The target is the UPF0301 protein CPn_0139 of Chlamydia pneumoniae, also known as CP_0633, CPj0139 and CpB0140. Its binding site is largely hydrophobic and made mostly of loops, with contributions from strands and a helix.

Target sequence: MKIPYARLEKGSLLVASPDINQGVFARSVILLCEHSLNGSFGLILNKTLGFEISDDIFTFEKVSNHNIRFCMGGPLQANQMMLLHSCSEIPEQTLEICPSVYLGGDLPFLQEIASSESGPEINLCFGYSGWQAGQLEKEFLSNDWFLAPGNKDYVFYSEPEDLWALVLKDLGGKYASLSTVPDNLLLN

The starting binder is a helical miniprotein of 67 residues: SDEELERQLRSAIQEVAESEGDLSDEGLAAAIELLFAGRASDNPELRRLAEELQREIGEAIAKAFQQ

The two are predicted to dock like this:
Amino acid sequence: MKIPYARLEKGSLLVASPDINQGVFARSVILLCEHSLNGSFGLILNKTLGFEISDDIFTFEKVSNHNIRFCMGGPLQANQMMLLHSCSEIPEQTLEICPSVYLGGDLPFLQEIASSESGPEINLCFGYSGWQAGQLEKEFLSNDWFLAPGNKDYVFYSEPEDLWALVLKDLGGKYASLSTVPDNLLLN
Amino acid sequence: SDEELERQLRSAIQEVAESEGDLSDEGLAAAIELLFAGRASDNPELRRLAEELQREIGEAIAKAFQQ
Repeated sequence: MKIPYARLEKGSLLVASPDINQGVFARSVILLCEHSLNGSFGLILNKTLGFEISDDIFTFEKVSNHNIRFCMGGPLQANQMMLLHSCSEIPEQTLEICPSVYLGGDLPFLQEIASSESGPEINLCFGYSGWQAGQLEKEFLSNDWFLAPGNKDYVFYSEPEDLWALVLKDLGGKYASLSTVPDNLLLN
Repeated sequence: SDEELERQLRSAIQEVAESEGDLSDEGLAAAIELLFAGRASDNPELRRLAEELQREIGEAIAKAFQQ
């Protein structure tokens, strides 16, 4: 099957092989935000910072049960905050990654959309994962990643710790069996 | 006040820098709240400190990836 190289595109998910069993990329699901002959970058969706920040920081008035999910998007330029969201009113320099999933916006925009009780889904990501030209293709040849279609429901899935297994189950077949492999495989 | 926020920002910068990637969830949350408060300030010095804090948070996260 030739699918991995023909289907590597913006909006796809990279799903870590169970053989990656150590480090931050173990059981990771990455949204591919750019893929070209010059390289690629993506955002890890399911390595979140497990705390909530006071609603008061974003508005002067107490607002809504809306939560901002804080994510480690990857090790590159980790001082860069990138806003991944489902808001249909897109600020300047916003990129549509897949339907209803946008990358872009600044802190004033974040404050505006976080103030609504029924506001959009929001992931605030620190840093990104990057691949030089040809590198992602080599990693697919090494079976490091499985490919799945990206969508709003996966990107903003309410239980990020379960996302890896969920996507594998949804792919079906042998992938569904892999979804039960423990996080830390015994090497012997 | 600006004086209090400045003191808090400088303290957070030092704490995050000294953490070497081992900052507690509570510590990181507090640093992020100070980051946003500084970024929202009209005071250029507070914004500059917030940018420095953002850089330190990023370095701490990057170190966590190396471990």

The binder meets the site with its second and third helices. In the second, Leu28, Ala29 and Ile32 lie along the target's Leu49, Phe51, Phe70 and Phe126, while Phe36 sits among target residues including Ile57, Phe58, Met81 and Leu124. In the third, Gln54 hydrogen-bonds to the backbone of the target's Asn79, and Ile61 and Phe65 flank the target's Met72. All structures here are computed, and the effect of each substitution is inferred from those predictions rather than measured.

## Round 1: positions 61 and 65

Two third-helix residues change: isoleucine 61 to valine and phenylalanine 65 to alanine. Ile61 touches the target's Met72, Ala78 and Phe126, and Phe65 rests on Val24, Ile44, Met72, Gly74 and Pro75. The pair gives a predicted loss against the starting design, and the binder has no reliable placement. Both side chains shrink, which probably leaves hydrophobic surface uncovered, though their effects cannot be separated.

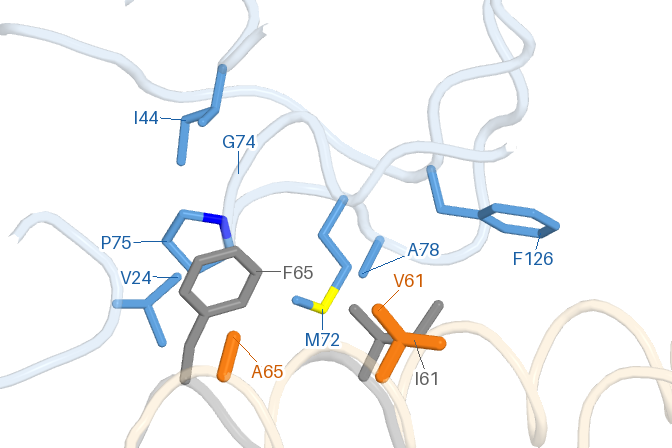
Isoleucine 61 to valine and phenylalanine 65 to alanine, overlaid on the earlier pose, with old side chains gray, new ones orange and target residues such as Met72, Pro75 and Phe126 blue. Only one of the repeated predictions is pictured each time, with dashes for its possible hydrogen bonds; a bond that most other predictions lack is treated as absent in the text.

## Round 2: position 25

The substitution is aspartate 25 to histidine, in the second helix, where the aspartate lies against the target's Phe51. A predicted loss follows. The complex is too uncertain to show new contacts, so it is unclear whether the bulkier ring or the missing negative charge is responsible.

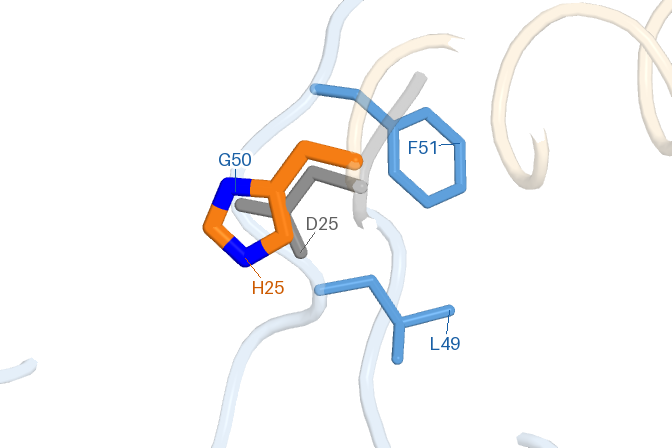
Aspartate 25 to histidine beside the target's Leu49, Gly50 and Phe51.

## Round 3: positions 55 and 65

This round combines arginine 55 to histidine with phenylalanine 65 to leucine. Arg55 only grazes the target's Asn79, whereas Phe65 covers the patch around Met72 and Pro75. The result is a predicted loss, with no dependable binding arrangement. Leucine is hydrophobic but lacks the ring's broad face, a plausible cost, although the histidine may contribute too.

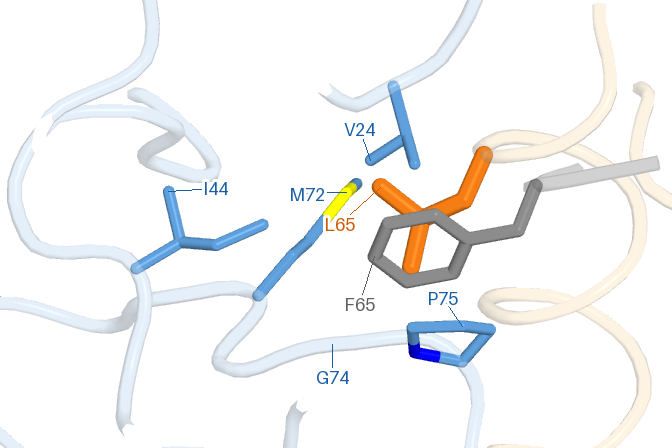
Phenylalanine 65 to leucine near the target's Val24, Ile44, Met72 and Pro75.

## Round 4: position 62

Next comes alanine 62 to glutamine, at a third-helix position that just reaches the target's Pro75 and Ala78. The prediction is essentially unchanged, and the starting design remains the current lead. Glutamine touches the same residues just as lightly, suggesting that a longer polar side chain fits but has little to offer these nonpolar neighbors.

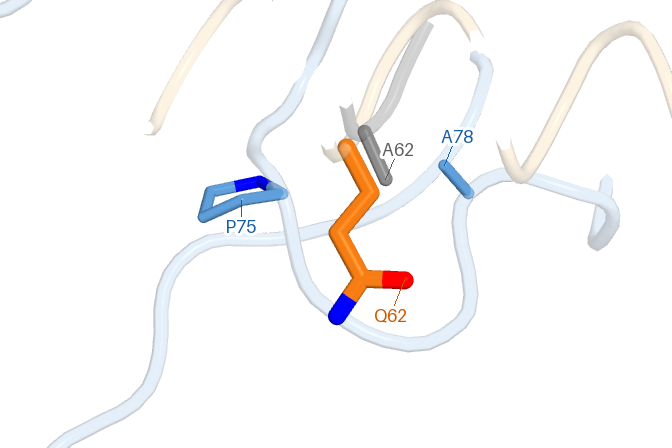
Alanine 62 to glutamine next to the target's Pro75 and Ala78.

## Round 5: position 33

A charge reverses in the second helix: glutamate 33 to lysine. The glutamate lies on the target's Ile53 and Ile57. This brings a large predicted gain, and the variant becomes the current lead. Lys33 keeps only the Ile53 contact, so packing does not explain the result. Electrostatics may: this stretch of the target carries Glu52, Asp55 and Asp56, which would tend to repel glutamate and attract lysine.

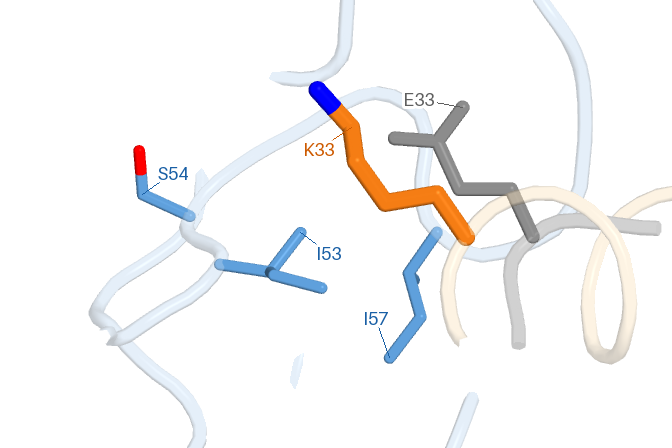
Glutamate 33 to lysine alongside the target's Ile53, Ser54 and Ile57.

## Round 6: positions 39 and 65

With Lys33 in place, arginine 39 to asparagine is paired with phenylalanine 65 to leucine. Arg39, in the second helix, brushes the target's Met81 and Leu107, and Phe65 now touches Phe25 as well as its earlier partners. The predicted loss is large, and no clear pose emerges. Leucine at 65 has now featured in losses alongside different substitutions, which casts suspicion on it without clearing the asparagine.

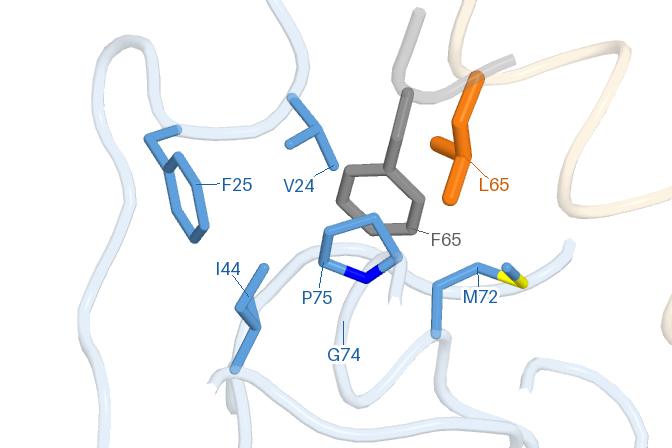
Phenylalanine 65 to leucine among the target's Val24, Phe25, Met72 and Pro75.

## Round 7: position 61

Here the change is isoleucine 61 to leucine, replacing a side chain that contacts the target's Met72, Ala78 and Phe126. The variant comes out about level with the current lead and is not kept. Leu61 holds Met72 and Phe126 but lets go of Ala78, and the binder's Phe65 leaves the target's Ile44. Equal hydrophobic volume with different branching appears to be tolerated here.

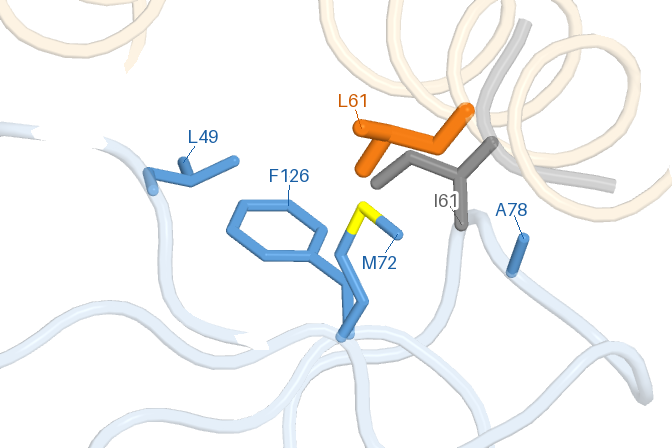
Isoleucine 61 to leucine amid the target's Leu49, Met72, Ala78 and Phe126.

## Round 8: position 5

In the first helix, the substitution is leucine 5 to isoleucine, at a residue with no consistent target contact. There is no appreciable predicted change, so the current lead stands. Isoleucine makes no steady contact either, as expected of a conservative swap outside the interface.

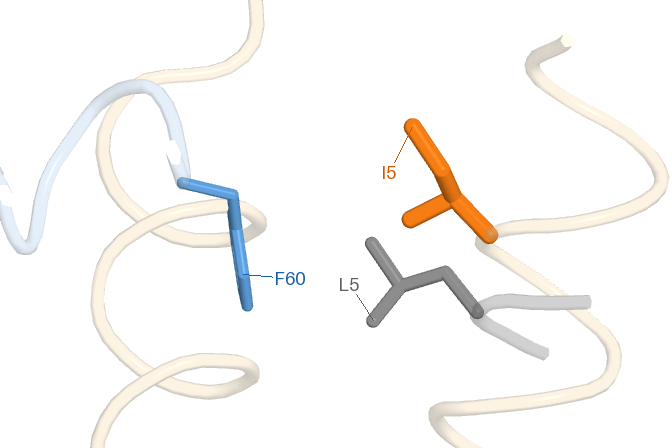
Leucine 5 to isoleucine, shown with the target's Phe60.

## Round 9: position 8

Also in the first helix is glutamine 8 to isoleucine; the glutamine has no lasting contact with the target. It produces a predicted loss. Ile8 reaches the target's Phe60 and Lys33 picks up Ile57, but the binder's Phe36 comes away from the target's Phe58 and Met81. The new contact at the edge may shift the binder at the expense of more valuable central packing.

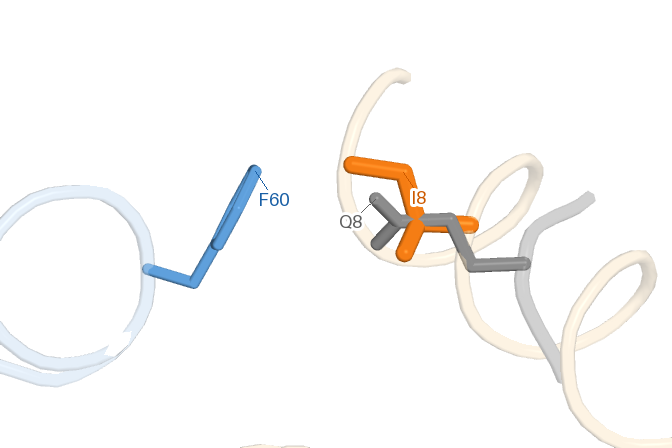
Glutamine 8 to isoleucine near the target's Phe60.

## Round 10: positions 33 and 65

Lysine 33 to isoleucine comes together with phenylalanine 65 to serine. Lys33 rests on the target's Ile53, and Phe65 on the patch that includes Val24, Met72 and Pro75. Together they cause a large predicted loss, leaving the binder's position unresolved. One removes a positive charge near an acidic loop and the other puts a small polar group at a hydrophobic surface, so either could be responsible.

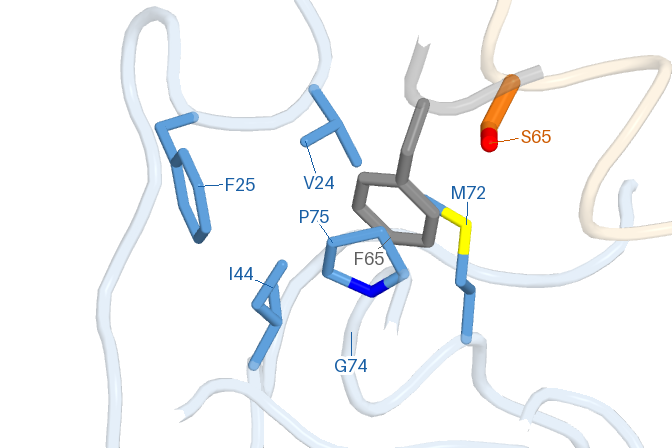
Phenylalanine 65 to serine facing the target's Val24, Phe25, Met72 and Pro75.

## Round 11: positions 58 and 62

The third helix receives glycine 58 to asparagine and alanine 62 to glycine. Gly58 skims the target's Ala78 and Asn79, and Ala62 skims Pro75 and Ala78. A large predicted loss results, with no trustworthy pose to inspect. Asparagine might crowd a spot where the helix passes close to the target loop, and glycine at 62 might loosen the helix, but neither is tested alone.

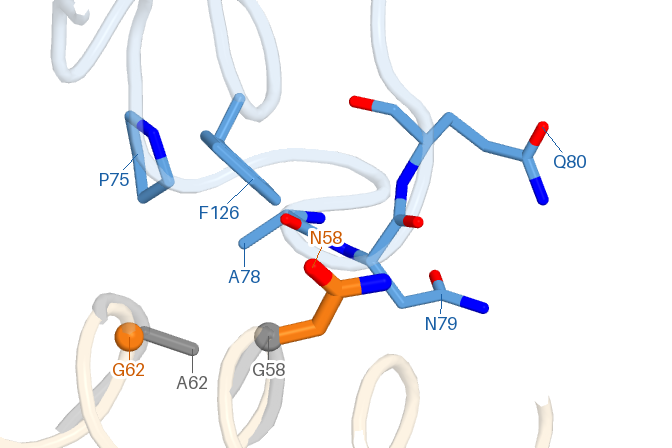
Glycine 58 to asparagine and alanine 62 to glycine, overlaid on the earlier pose near the target's Pro75, Ala78, Asn79 and Gln80.

## Round 12: positions 29 and 35

Two second-helix residues change: alanine 29 to lysine and leucine 35 to methionine. Ala29 touches the target's Phe51, and Leu35 its Met81. The combination yields a predicted gain, and both substitutions enter the current lead.

Lys29 spans Phe51 and Ile53, while Met35 stays on Met81. Elsewhere, the binder's Asp25, Gln54 and Arg55 settle against the target's Phe51, Met81 and Asn79, respectively. Its Ile32, Ile61 and Phe65 give up Phe126, Ala78 and Val24, in that order. Lysine could help by laying its carbon chain on hydrophobic residues while bringing positive charge near the target's Glu52, but the flexible methionine may share the credit.

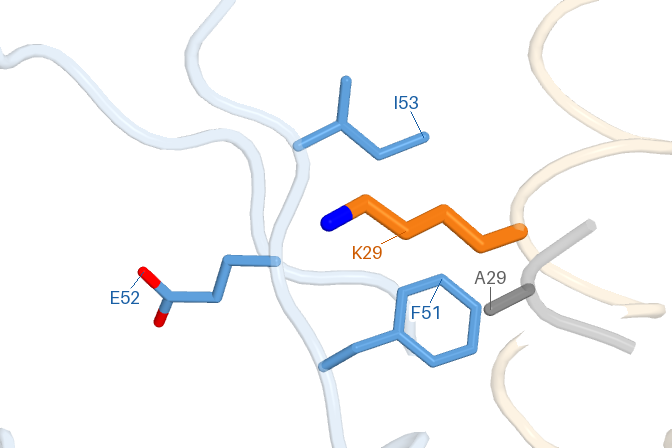
Alanine 29 to lysine against the target's Phe51, Glu52 and Ile53.

## Round 13: positions 54 and 65

The substitutions are glutamine 54 to tryptophan and phenylalanine 65 to tryptophan. Gln54 hydrogen-bonds to the backbone of the target's Asn79 and touches Met81, while Phe65 now sits on Lys47, Thr48 and Met72. The outcome is a large predicted loss.

Trp54 keeps the hydrogen bond and packs against Asn79, Met81 and Phe126, and Trp65 occupies the patch of Val24, Ile44, Met72, Gly74 and Pro75. In the second helix, Lys33 gains the target's Ile57, but Asp25 loses Phe51, and Lys29 and Ile32 both lose Ile53. The bulky rings may tilt the binder and weaken that helix's hold.

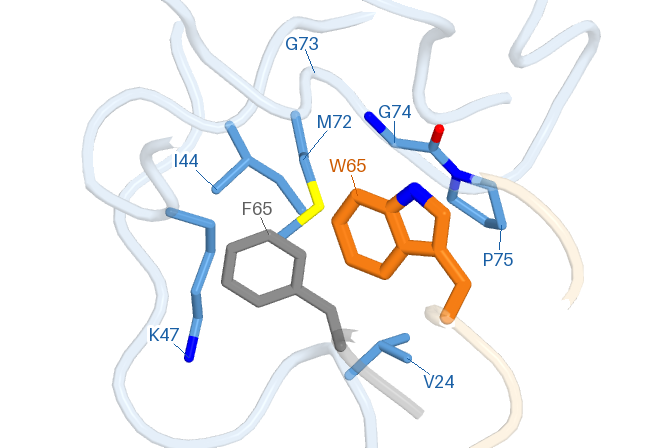
Phenylalanine 65 to tryptophan with the target's Val24, Ile44, Lys47, Met72 and Pro75.

## Round 14: positions 40 and 55

This variant carries alanine 40 to serine and arginine 55 to aspartate. Ala40, in the second helix, is in marginal contact with the target's Phe58 and Leu107, and Arg55 leans on Asn79. A predicted gain makes it the current lead. Ser40 sits more firmly against Phe58, and the binder's Asp55 adds a hydrogen bond to Asn79 while still packing there. A short carboxylate is a natural partner for an asparagine amide, though the pairing leaves each substitution's share unknown.

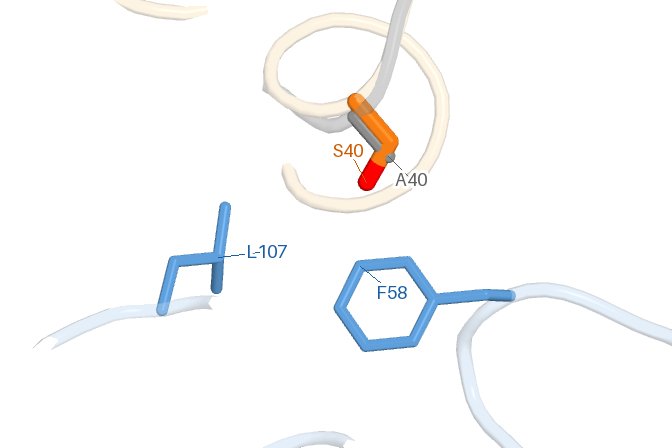
Alanine 40 to serine beside the target's Phe58 and Leu107.

## Round 15: position 62

The single substitution is alanine 62 to leucine, where the alanine now only grazes the target's Ala78. It registers a predicted gain and is carried forward. Leu62 packs against both Pro75 and Ala78. Since glutamine made no difference here in an earlier background, the benefit probably comes from branched nonpolar bulk rather than length alone.

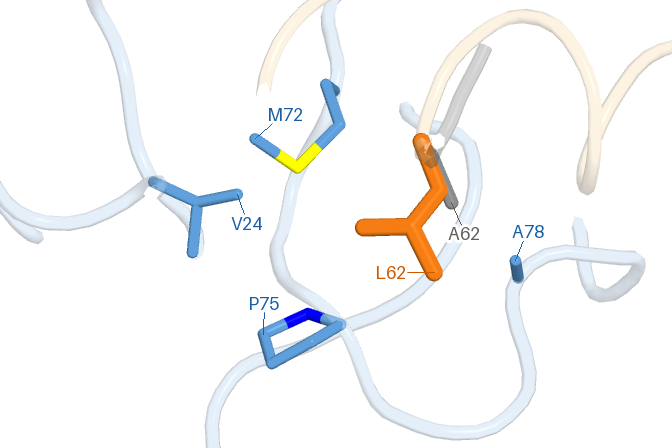
Alanine 62 to leucine near the target's Val24, Met72, Pro75 and Ala78.

## Round 16: positions 37 and 61

Alanine 37 to proline is combined with isoleucine 61 to leucine. Ala37 contacts the target's Phe60, and Ile61 lies on Leu49, Met72 and Phe126. This time there is a predicted loss. Pro37 touches Phe58 as well as Phe60 and the binder's Gln66 reaches Val24, but Leu61 slips off Met72. Proline lacks the backbone hydrogen that a helix needs and is the likelier cause, since leucine alone was neutral earlier. The lost Met72 contact may also matter in this background.

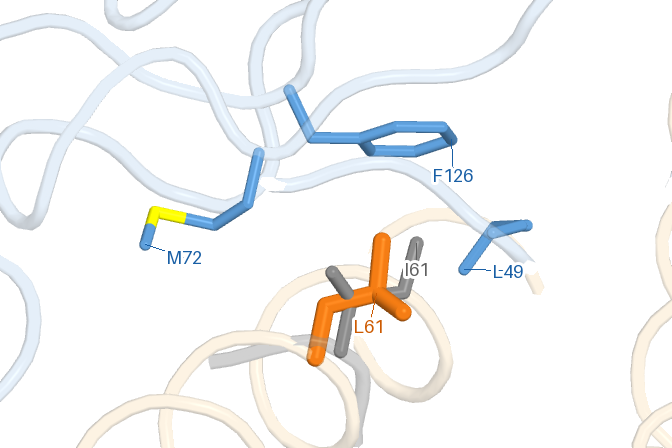
Isoleucine 61 to leucine with the target's Leu49, Met72 and Phe126.

## Round 17: positions 29 and 65

Lysine 29 to arginine accompanies phenylalanine 65 to isoleucine. Lys29 lies across the target's Phe51 and Ile53, and Phe65 against Lys47, Thr48 and Met72. The pair shows a large predicted loss. Arg29 retains the lysine's contacts, and Ser40 gains a hydrogen bond to the target's Gln111. Ile65 keeps Met72 but trades Lys47 and Thr48 for Val24. Because arginine preserves both charge and contacts, the missing aromatic ring is the more plausible cause, though it is not isolated.

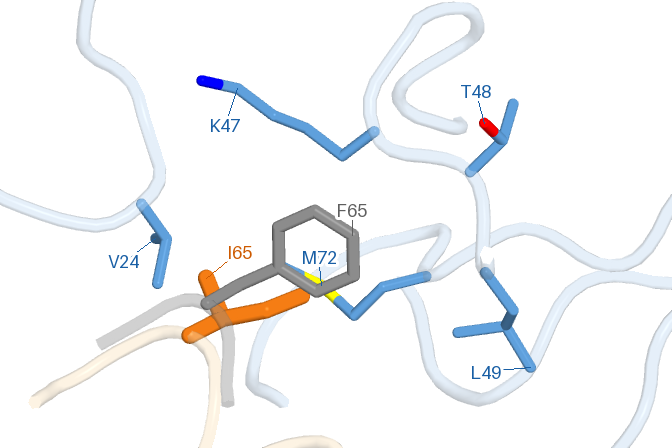
Phenylalanine 65 to isoleucine among the target's Val24, Lys47, Thr48 and Met72.

## The resulting design

The best design overall comes from round 15 and carries Lys29, Lys33, Met35, Ser40, Asp55 and Leu62. It shows a large predicted gain over the start, and its interface is modelled with confidence.

Its sequence is: SDEELERQLRSAIQEVAESEGDLSDEGLKAAIKLMFAGRSSDNPELRRLAEELQDEIGEAILKAFQQ

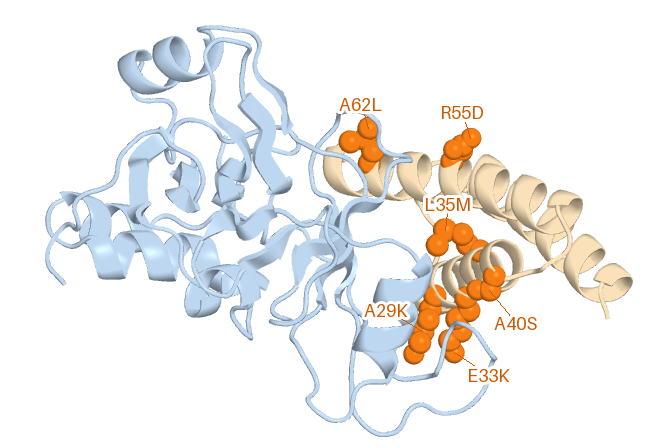
The whole final complex, with the target pale blue, the binder pale orange and side chains that differ from the start as orange spheres.

## What the target wants

The predictions favor a hydrophobic center spread over two binder helices. Phe36 sits among the target's Ile57, Phe58, Phe70, Met81, Leu107, Leu110 and Leu124. Leu28 and Ile32 cover the loop from Leu49 to Ile53, and the binder's Ile57 lies on Phe126. These positions are never varied, so their importance rests on modelled contacts alone.

In the third helix, the predictions favor isoleucine or similar bulk at 61, leucine at 62 against the target's Pro75 and Ala78, and phenylalanine at 65 against Met72. Every replacement of Phe65, smaller or larger, comes with a predicted loss, though always alongside another substitution.

Around this center, matched polar groups are favored. Lysine at 33 gives the clearest single gain and, in the final model, forms a salt bridge with the target's Asp55. Lys29 fits the same loop, and the binder's Gln54 and Asp55 hydrogen-bond to the target's Asn79. Lys29, Met35, Ser40 and the binder's Asp55 are supported only as members of pairs.

The predictions argue against glutamate at 33, histidine at 25 and isoleucine at 8, and less directly against proline at 37, tryptophans at 54 and 65 together, and asparagine at 58 with glycine at 62. Added contacts are not expected to help when they come at the cost of existing packing.